Side-chain changes in a minibinder for a DUF1877 protein

The target was a DUF1877 domain-containing protein from Actinomycetes: MPATGRHRPSRLVRRLSEVRGILPAMGMIFVGRRLDAAEQQRLLTDHSRTADLIHGGNAPDLDLDKAWHAIHYLLAGAAWETTTGAGEAILGGDPIGSDVGYGSARLLGPAQVRAVAAGLEPVTVGTLRSRYDSAALGAADIYPDIWDDDEEEFDTYLAPYVDELRSFYLAAAGAGEAVLLAVV

The starting design was a minibinder of 70 residues: QLGPKQFLVFHQYLRYKKKGLSEEEIEARMKEKLKTFTEEEVKLLIEMLKETGSDDAKELIEIIEKILKQ

Predicted complex (target, then binder):
Amino acid sequence: MPATGRHRPSRLVRRLSEVRGILPAMGMIFVGRRLDAAEQQRLLTDHSRTADLIHGGNAPDLDLDKAWHAIHYLLAGAAWETTTGAGEAILGGDPIGSDVGYGSARLLGPAQVRAVAAGLEPVTVGTLRSRYDSAALGAADIYPDIWDDDEEEFDTYLAPYVDELRSFYLAAAGAGEAVLLAVV
Amino acid sequence: QLGPKQFLVFHQYLRYKKKGLSEEEIEARMKEKLKTFTEEEVKLLIEMLKETGSDDAKELIEIIEKILKQ
């Protein structure tokens, strides 16, 4: 086993690193930013601020790596369509600004954030684990197309991101914030 | 504007080839995906593939153009 990773605990993380080396031009990473009222107002006044908010020097408030499409599928039951509440967490919101990687960023206002957070609050790792079907994800062409090769991918890769997504929305909702989402 | 859905088409093409799907199976899957694309999105996808310039991108352009003529 090559000693290239120093703190990566998951076998899936190593597999994704190997696939990422094959797919560097198609690395599609999901990031999220919490926006307080002043930041939201500045963004709504000047949509060009999306680039700085998404690509600026600060680490994002949420980084789902390549897990976003599978988590969306498990929340919404469809590859690209949203459902109300939790099913808007990944692909919901309204486009704003120009392309920041793989499309424009998407903005959820504070009311939308509260609705998503309410939908996510009862969603546990166990809830999504019960929905996980590697063959179905493969048949639905879920990015990055590693799901139908390994039945353990939920437990080893996706599960920690479920908690991170839920925590991100609950924190933003509790602070009355908007969020800005992007695939980069 | 292209979104993540449209950007994934080339990645999905490469995946289908890696898994050994026939050209007929690949064409059928691409036809289904393109049903959800506007004419402008298909045009932009073709331009992106032309800029990529690889043999795989050129093959996919030919498949897309074949589908558009049907």

The site on the target consisted mostly of loops. It offered nonpolar and aromatic side chains, including Met26, Met28, Trp68, Trp80, Tyr102 and Val183, along with an acidic loop containing Asp141, Tyr143, Pro144 and Asp145. All structures and effects on binding described here came from computer prediction, and none from a laboratory test.

The binder started with its first helix against this surface. Its Pro4, Lys5 and Leu8 rested on target Trp80, and its Phe7 on target Tyr102. Further along, binder Gln12, Arg15, Tyr16 and Lys19 made polar contacts with the target's aspartates. Each step was compared with the parent sequence, meaning the best design up to that point.

Step 1 made the changes H11M/K19N/K33R, and predicted affinity was far lower. In the parent, binder His11 had only grazed the target around Met26 and Pro144, while Lys19 and Lys33, the latter in the second helix, formed salt bridges with target Asp148 and Asp141. The variant had no reliable pose. Asparagine cannot form a salt bridge, which may have mattered, but the three effects could not be separated.

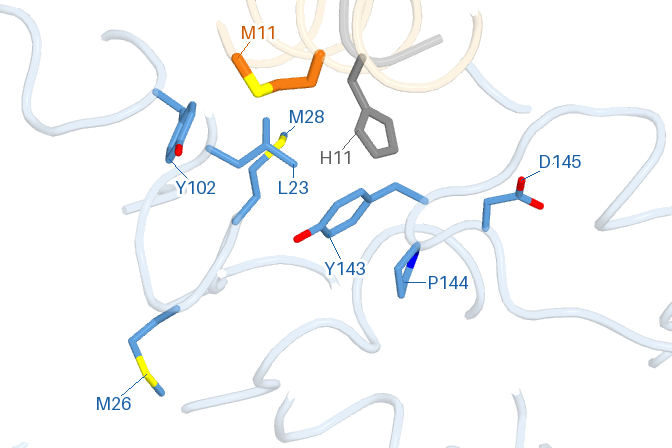
H11M near target Met26, Tyr143, Pro144 and Asp145, with the old side chain in gray, the new one in orange and target residues in blue. In every panel, a dashed line is a polar contact in that particular model; a bond that most other predictions lack is treated as absent in the text.

Step 2, L2N/G3V/Q12L, also greatly underperformed in silico. Binder Leu2 and Gly3, in the loop before the first helix, had brushed target Tyr102 and Gly103, and Gln12 had hydrogen bonded to the backbone of target Asp141. No dependable complex emerged. Leucine's side chain cannot make that bond, and valine restricts a backbone that glycine leaves flexible, so either could have contributed.

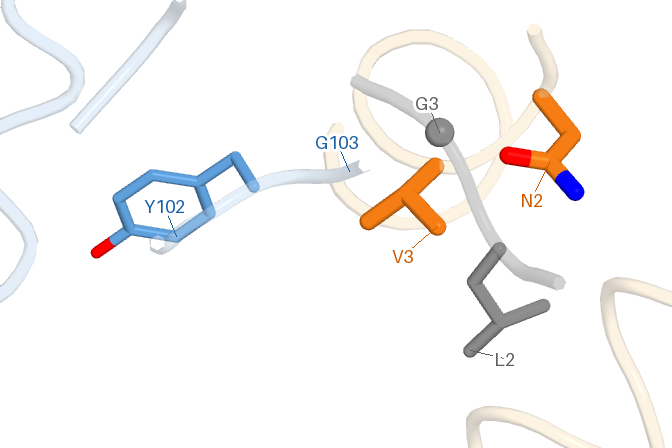
G3V and L2N with target Tyr102 and Gly103.

Step 3 tried L8H alone, and the result was expected to be a stronger binder. Leucine had packed against target Met28, Trp80 and Tyr143. Histidine kept the two aromatic neighbors, added Asp141 and hydrogen bonded to Asp145. The pose shifted, bringing binder Pro4 onto target Met28, while binder Gln12 lost its bond to the Asp141 backbone and gained one to Asp145. A flat, polar ring probably suited this border between aromatic and acidic residues. L8H entered the parent sequence.

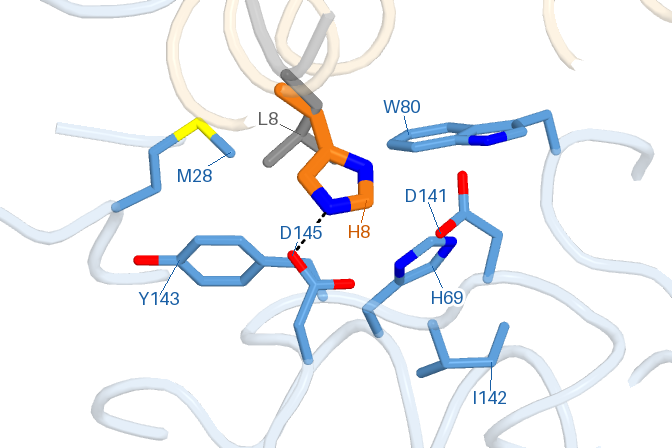
L8H among target Met28, Trp80, Asp141, Tyr143 and Asp145.

With G3M/P4V/R15H in step 4, the design scored far below the parent in the prediction. Binder Met3 packed on target Tyr102 and Gly103, which glycine had hardly reached, and formed a backbone hydrogen bond with Tyr102. Val4 kept proline's contacts with target Met28, Trp68, Trp80 and Val183. His15, however, had no stable partner where arginine had made a salt bridge with target Asp145. Histidine is shorter and mostly uncharged, making this a plausible cause, though it was not tested alone.

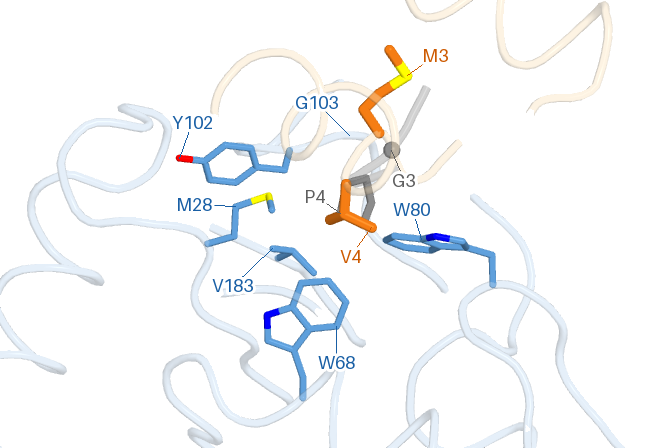
P4V and G3M beside target Met28, Trp68, Trp80, Tyr102 and Val183.

Step 5 combined G3V/K5V, and predicted affinity was again much lower. Binder Gly3 had lain lightly against target Tyr102 and Gly103, and Lys5 had packed on Trp80. The variant could not be placed with confidence. Lysine's long carbon chain can lie across an aromatic ring in a way that short, branched valine may not manage.

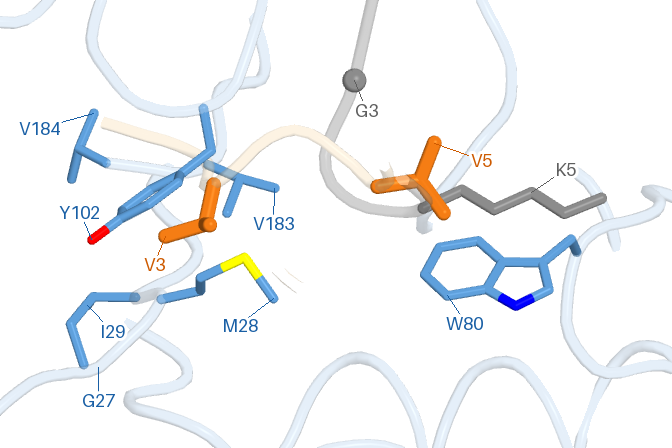
G3V and K5V, overlaid on the earlier design's pose, near target Met28, Trp80 and Tyr102.

The single change K5I in step 6 gave what was expected to be a far weaker binder. Replacing the lysine that lay on target Trp80 was enough to leave the pose uncertain. A greasier side chain was evidently no substitute, perhaps because tryptophan's ring favors a flexible chain with a positive tip.

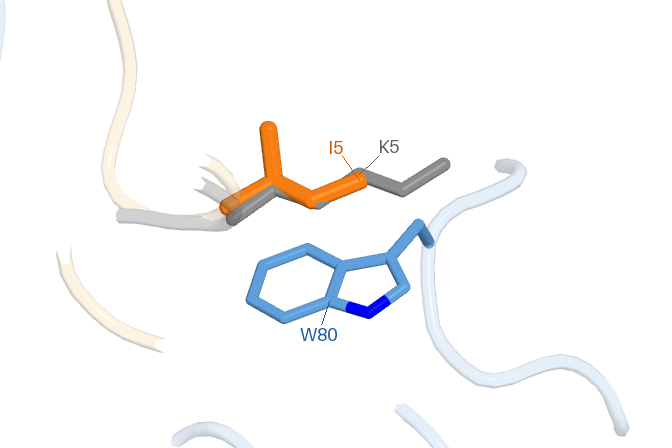
K5I next to target Trp80.

Step 7 introduced P4G/Q12R, which underperformed in silico by a wide margin. Binder Pro4 had sat among target Met28, Trp68, Trp80 and Val183, and Gln12 had hydrogen bonded to both Asp141 and Asp145. No convincing pose remained. Glycine offers nothing to fill a nonpolar pocket, and arginine, despite its complementary charge, may have been too long for glutamine's place.

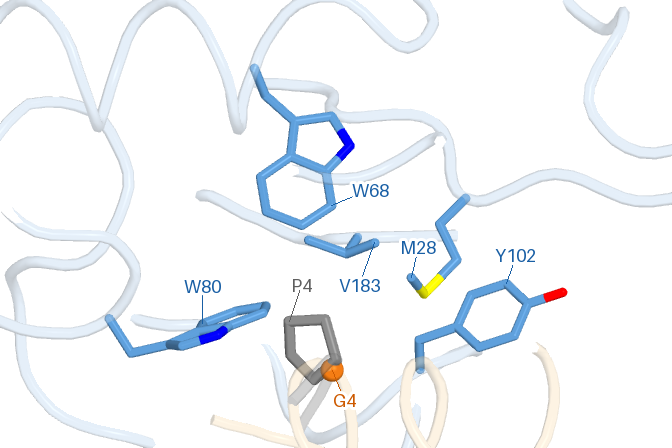
P4G, overlaid on the earlier design's pose, with target Met28, Trp68, Trp80, Tyr102 and Val183.

For P4L/F7I/Q12D, in step 8, predicted affinity fell far below the parent's, with no trustworthy pose. Besides altering the residue in the Trp68 pocket, these changes removed the binder's aromatic ring from target Tyr102 and put a negative charge where Gln12 had met two target aspartates. Repulsion was a likely contributor, though its share was unknown.

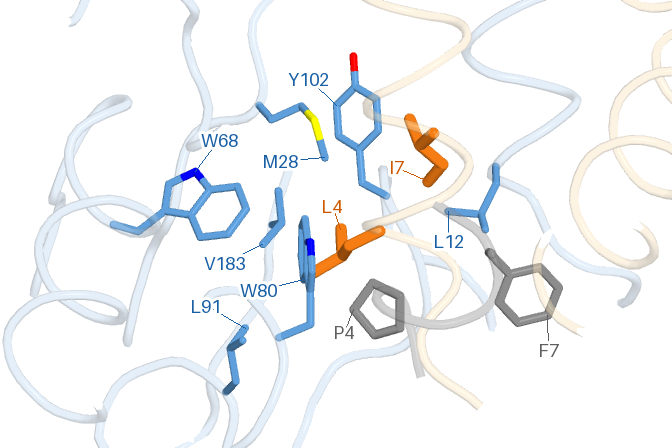
P4L and F7I near target Met28, Trp68, Trp80, Tyr102 and Val183.

Step 9 tested P4F/K5W/H8K, and the prediction scored it well below the parent, a large drop. All three original binder residues had touched target Trp80, and His8 had also bonded to Asp145. The new complex was too uncertain to read. Two bulky rings and the loss of histidine may have disrupted the fit around that tryptophan.

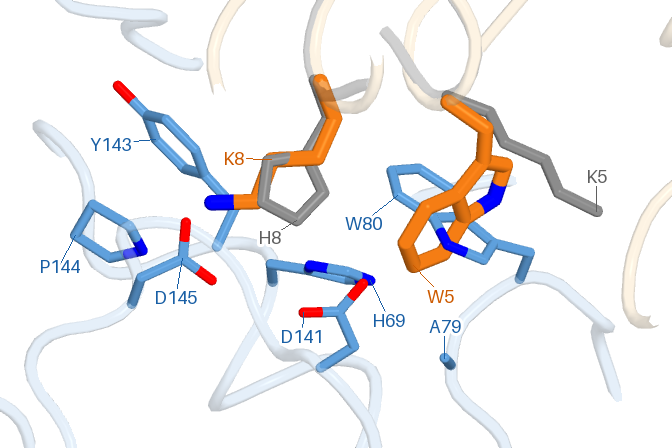
H8K and K5W, overlaid on the earlier design's pose, with target His69, Trp80, Asp141 and Asp145.

In step 10, Q1Y/G3L was expected to be a weaker binder. Tyr1 kept glutamine's contact with target Pro95 and added Ser104. Leu3, like glycine before it, made only glancing contact, now with target Tyr102 and Arg106. These contacts did not explain the decline, although every variant that replaced binder Gly3 had lost ground.

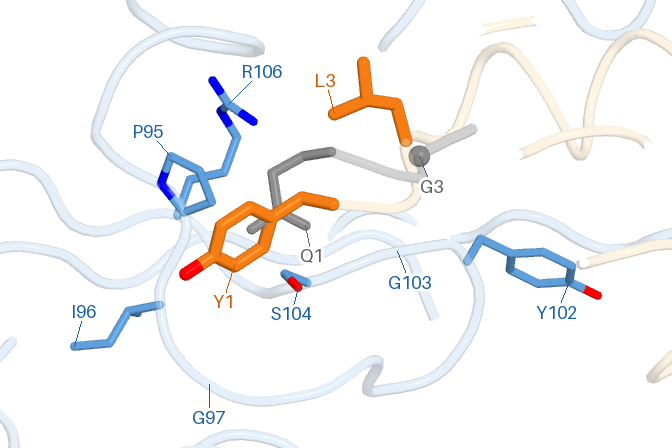
Q1Y and G3L near target Pro95, Tyr102, Ser104 and Arg106.

Step 11 isolated L2N, and predicted affinity was about the same, so the parent was retained. Leucine had just skimmed target Gly103 and Ser104, and asparagine had no lasting contact. Binder His8 meanwhile traded its packing on target Asp141 and its bond to Asp145 for a bond to the Asp141 backbone, suggesting that its polar partner could vary. L2N by itself was thus unlikely to account for step 2.

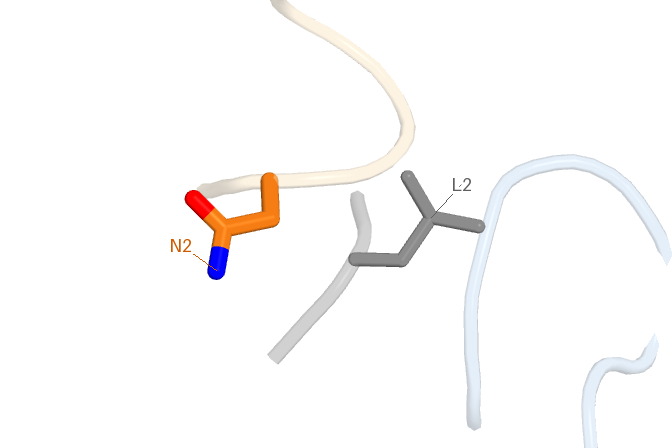
L2N, with no target residue close enough to be drawn.

P4Y, the only change in step 12, underperformed in silico. Tyrosine kept proline's contacts with target Trp68, Trp80 and Val183, lost Met28, and reached Leu91, Tyr102 and Arg106, hydrogen bonding to the last. The pose shifted, and binder His8 made the same trade as in step 11. The ring may have been too large to fit without displacing the helix, so more contacts did not mean a better design.

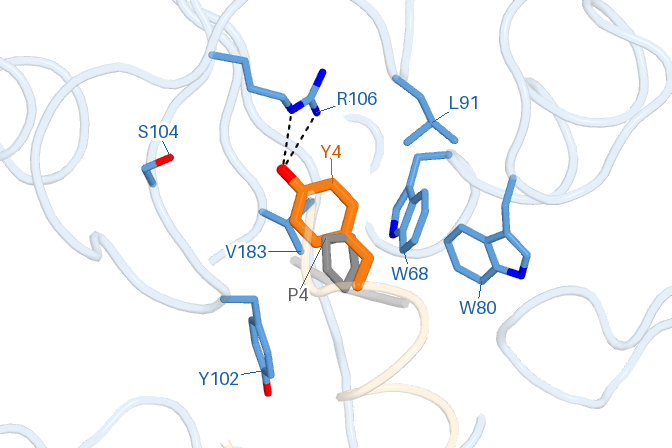
P4Y among target Trp68, Trp80, Leu91, Tyr102, Arg106 and Val183.

Step 13 paired F7Y/K33R, and predicted affinity was higher. Binder Tyr7 stayed on target Tyr102, as phenylalanine had, while adding packing on Met26 and a hydrogen bond to Asp99. Arg33 only grazed target Trp80 and Asp141, giving up lysine's salt bridge. Elsewhere, binder Phe10 met target Met26 and binder His11 packed on Pro144 and bonded to its backbone, while Pro4 lost Met28. Tyrosine's added hydroxyl seemed the likelier source of the gain, but neither change was tried alone. Both were carried forward.

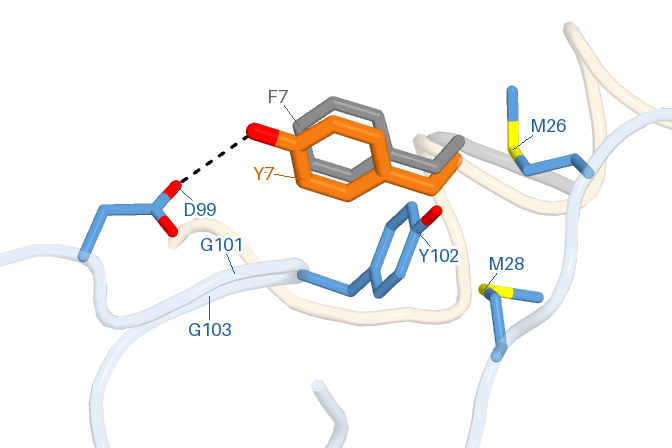
F7Y with target Met26, Asp99 and Tyr102.

The changes in step 14 were P4I/H11W/R15K, and this design outperformed the parent in silico. Binder Ile4 kept target Trp68 and Val183, left Trp80, and gained Met28 and Tyr102. His11 had packed on target Pro24, Met26, Tyr143 and Pro144 and hydrogen bonded to Pro144 and Asp145. Trp11 gave up those bonds and Pro24, but extended its packing to Met28, Asp141 and Asp145. Lys15 formed salt bridges with both aspartates, where arginine had by then been packing on Asp145 and bonding to its backbone.

Binder His8 and Gln12 lost their bonds to target Asp145, while binder Leu2 gained a backbone bond with Ser104. Fuller nonpolar packing and better charge pairing plausibly outweighed the losses, though no single change could claim the credit. All three joined the parent sequence.

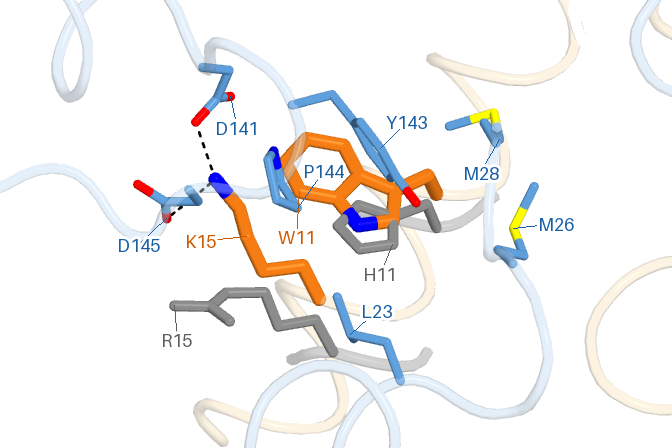
H11W and R15K with target Met26, Met28, Asp141, Tyr143, Pro144 and Asp145.

Step 15 applied L2N/Y13F/Q70E, which scored about level with the parent in the prediction and was not kept. Binder Leu2 had packed on target Asp99. Asn2 preserved the backbone bond with Ser104, packed on Pro95, Ser104 and Arg106, and added hydrogen bonds to the last two, but binder Trp11 lost Met28. Positions 13, in the first helix, and 70, at the binder's end, had no regular target contact before or after. The extra bonds brought no evident benefit.

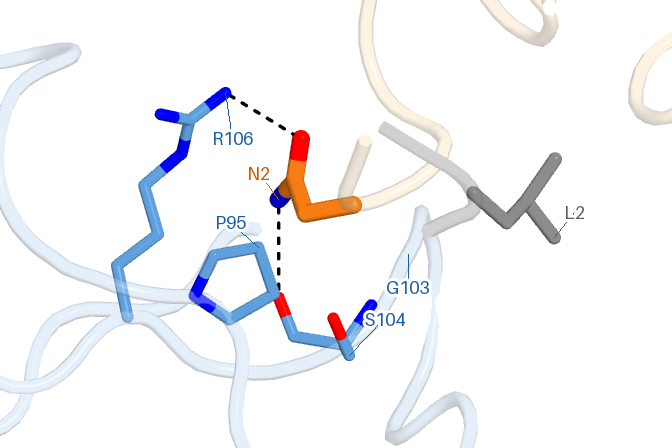
L2N near target Pro95, Ser104 and Arg106, with the old binder overlaid on the new pose.

The best design overall was the one from step 14, carrying P4I/F7Y/L8H/H11W/R15K/K33R. Its predicted affinity was far higher than the starting design's, and its interface was modelled with confidence. Its sequence was: QLGIKQYHVFWQYLKYKKKGLSEEEIEARMKERLKTFTEEEVKLLIEMLKETGSDDAKELIEIIEKILKQ

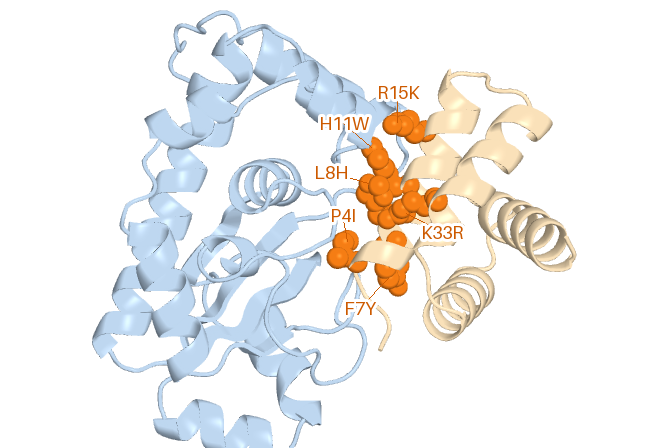
The whole final complex, with the target in pale blue, the binder in pale orange and side chains that differ from the start as orange spheres.

The predictions favored a binder helix with a nonpolar and aromatic beginning, followed by polar and positive residues facing the target's acidic loop. Position 4 did best with isoleucine against target Met28, Trp68, Tyr102 and Val183, although valine and leucine appeared in poor combinations and tyrosine alone was worse than proline. Lys5 on target Trp80 and His8 between Trp80 and Asp141 had the most direct support, from single changes. Tyr7, reaching target Asp99 and Tyr102, and Trp11, spanning Met26 to Pro144, were favored as parts of combinations. So was Lys15, which joined binder Gln12, Tyr16 and Lys19 in engaging target Asp141 and Asp145.

The clearest changes to avoid were isoleucine at position 5 and tyrosine at position 4. Replacing Gly3 or Gln12, or removing the positive charge at 15 or 19, always accompanied lower predicted affinity, though only alongside other changes. Position 2 tolerated either leucine or asparagine, and extra contacts there gave no predicted advantage.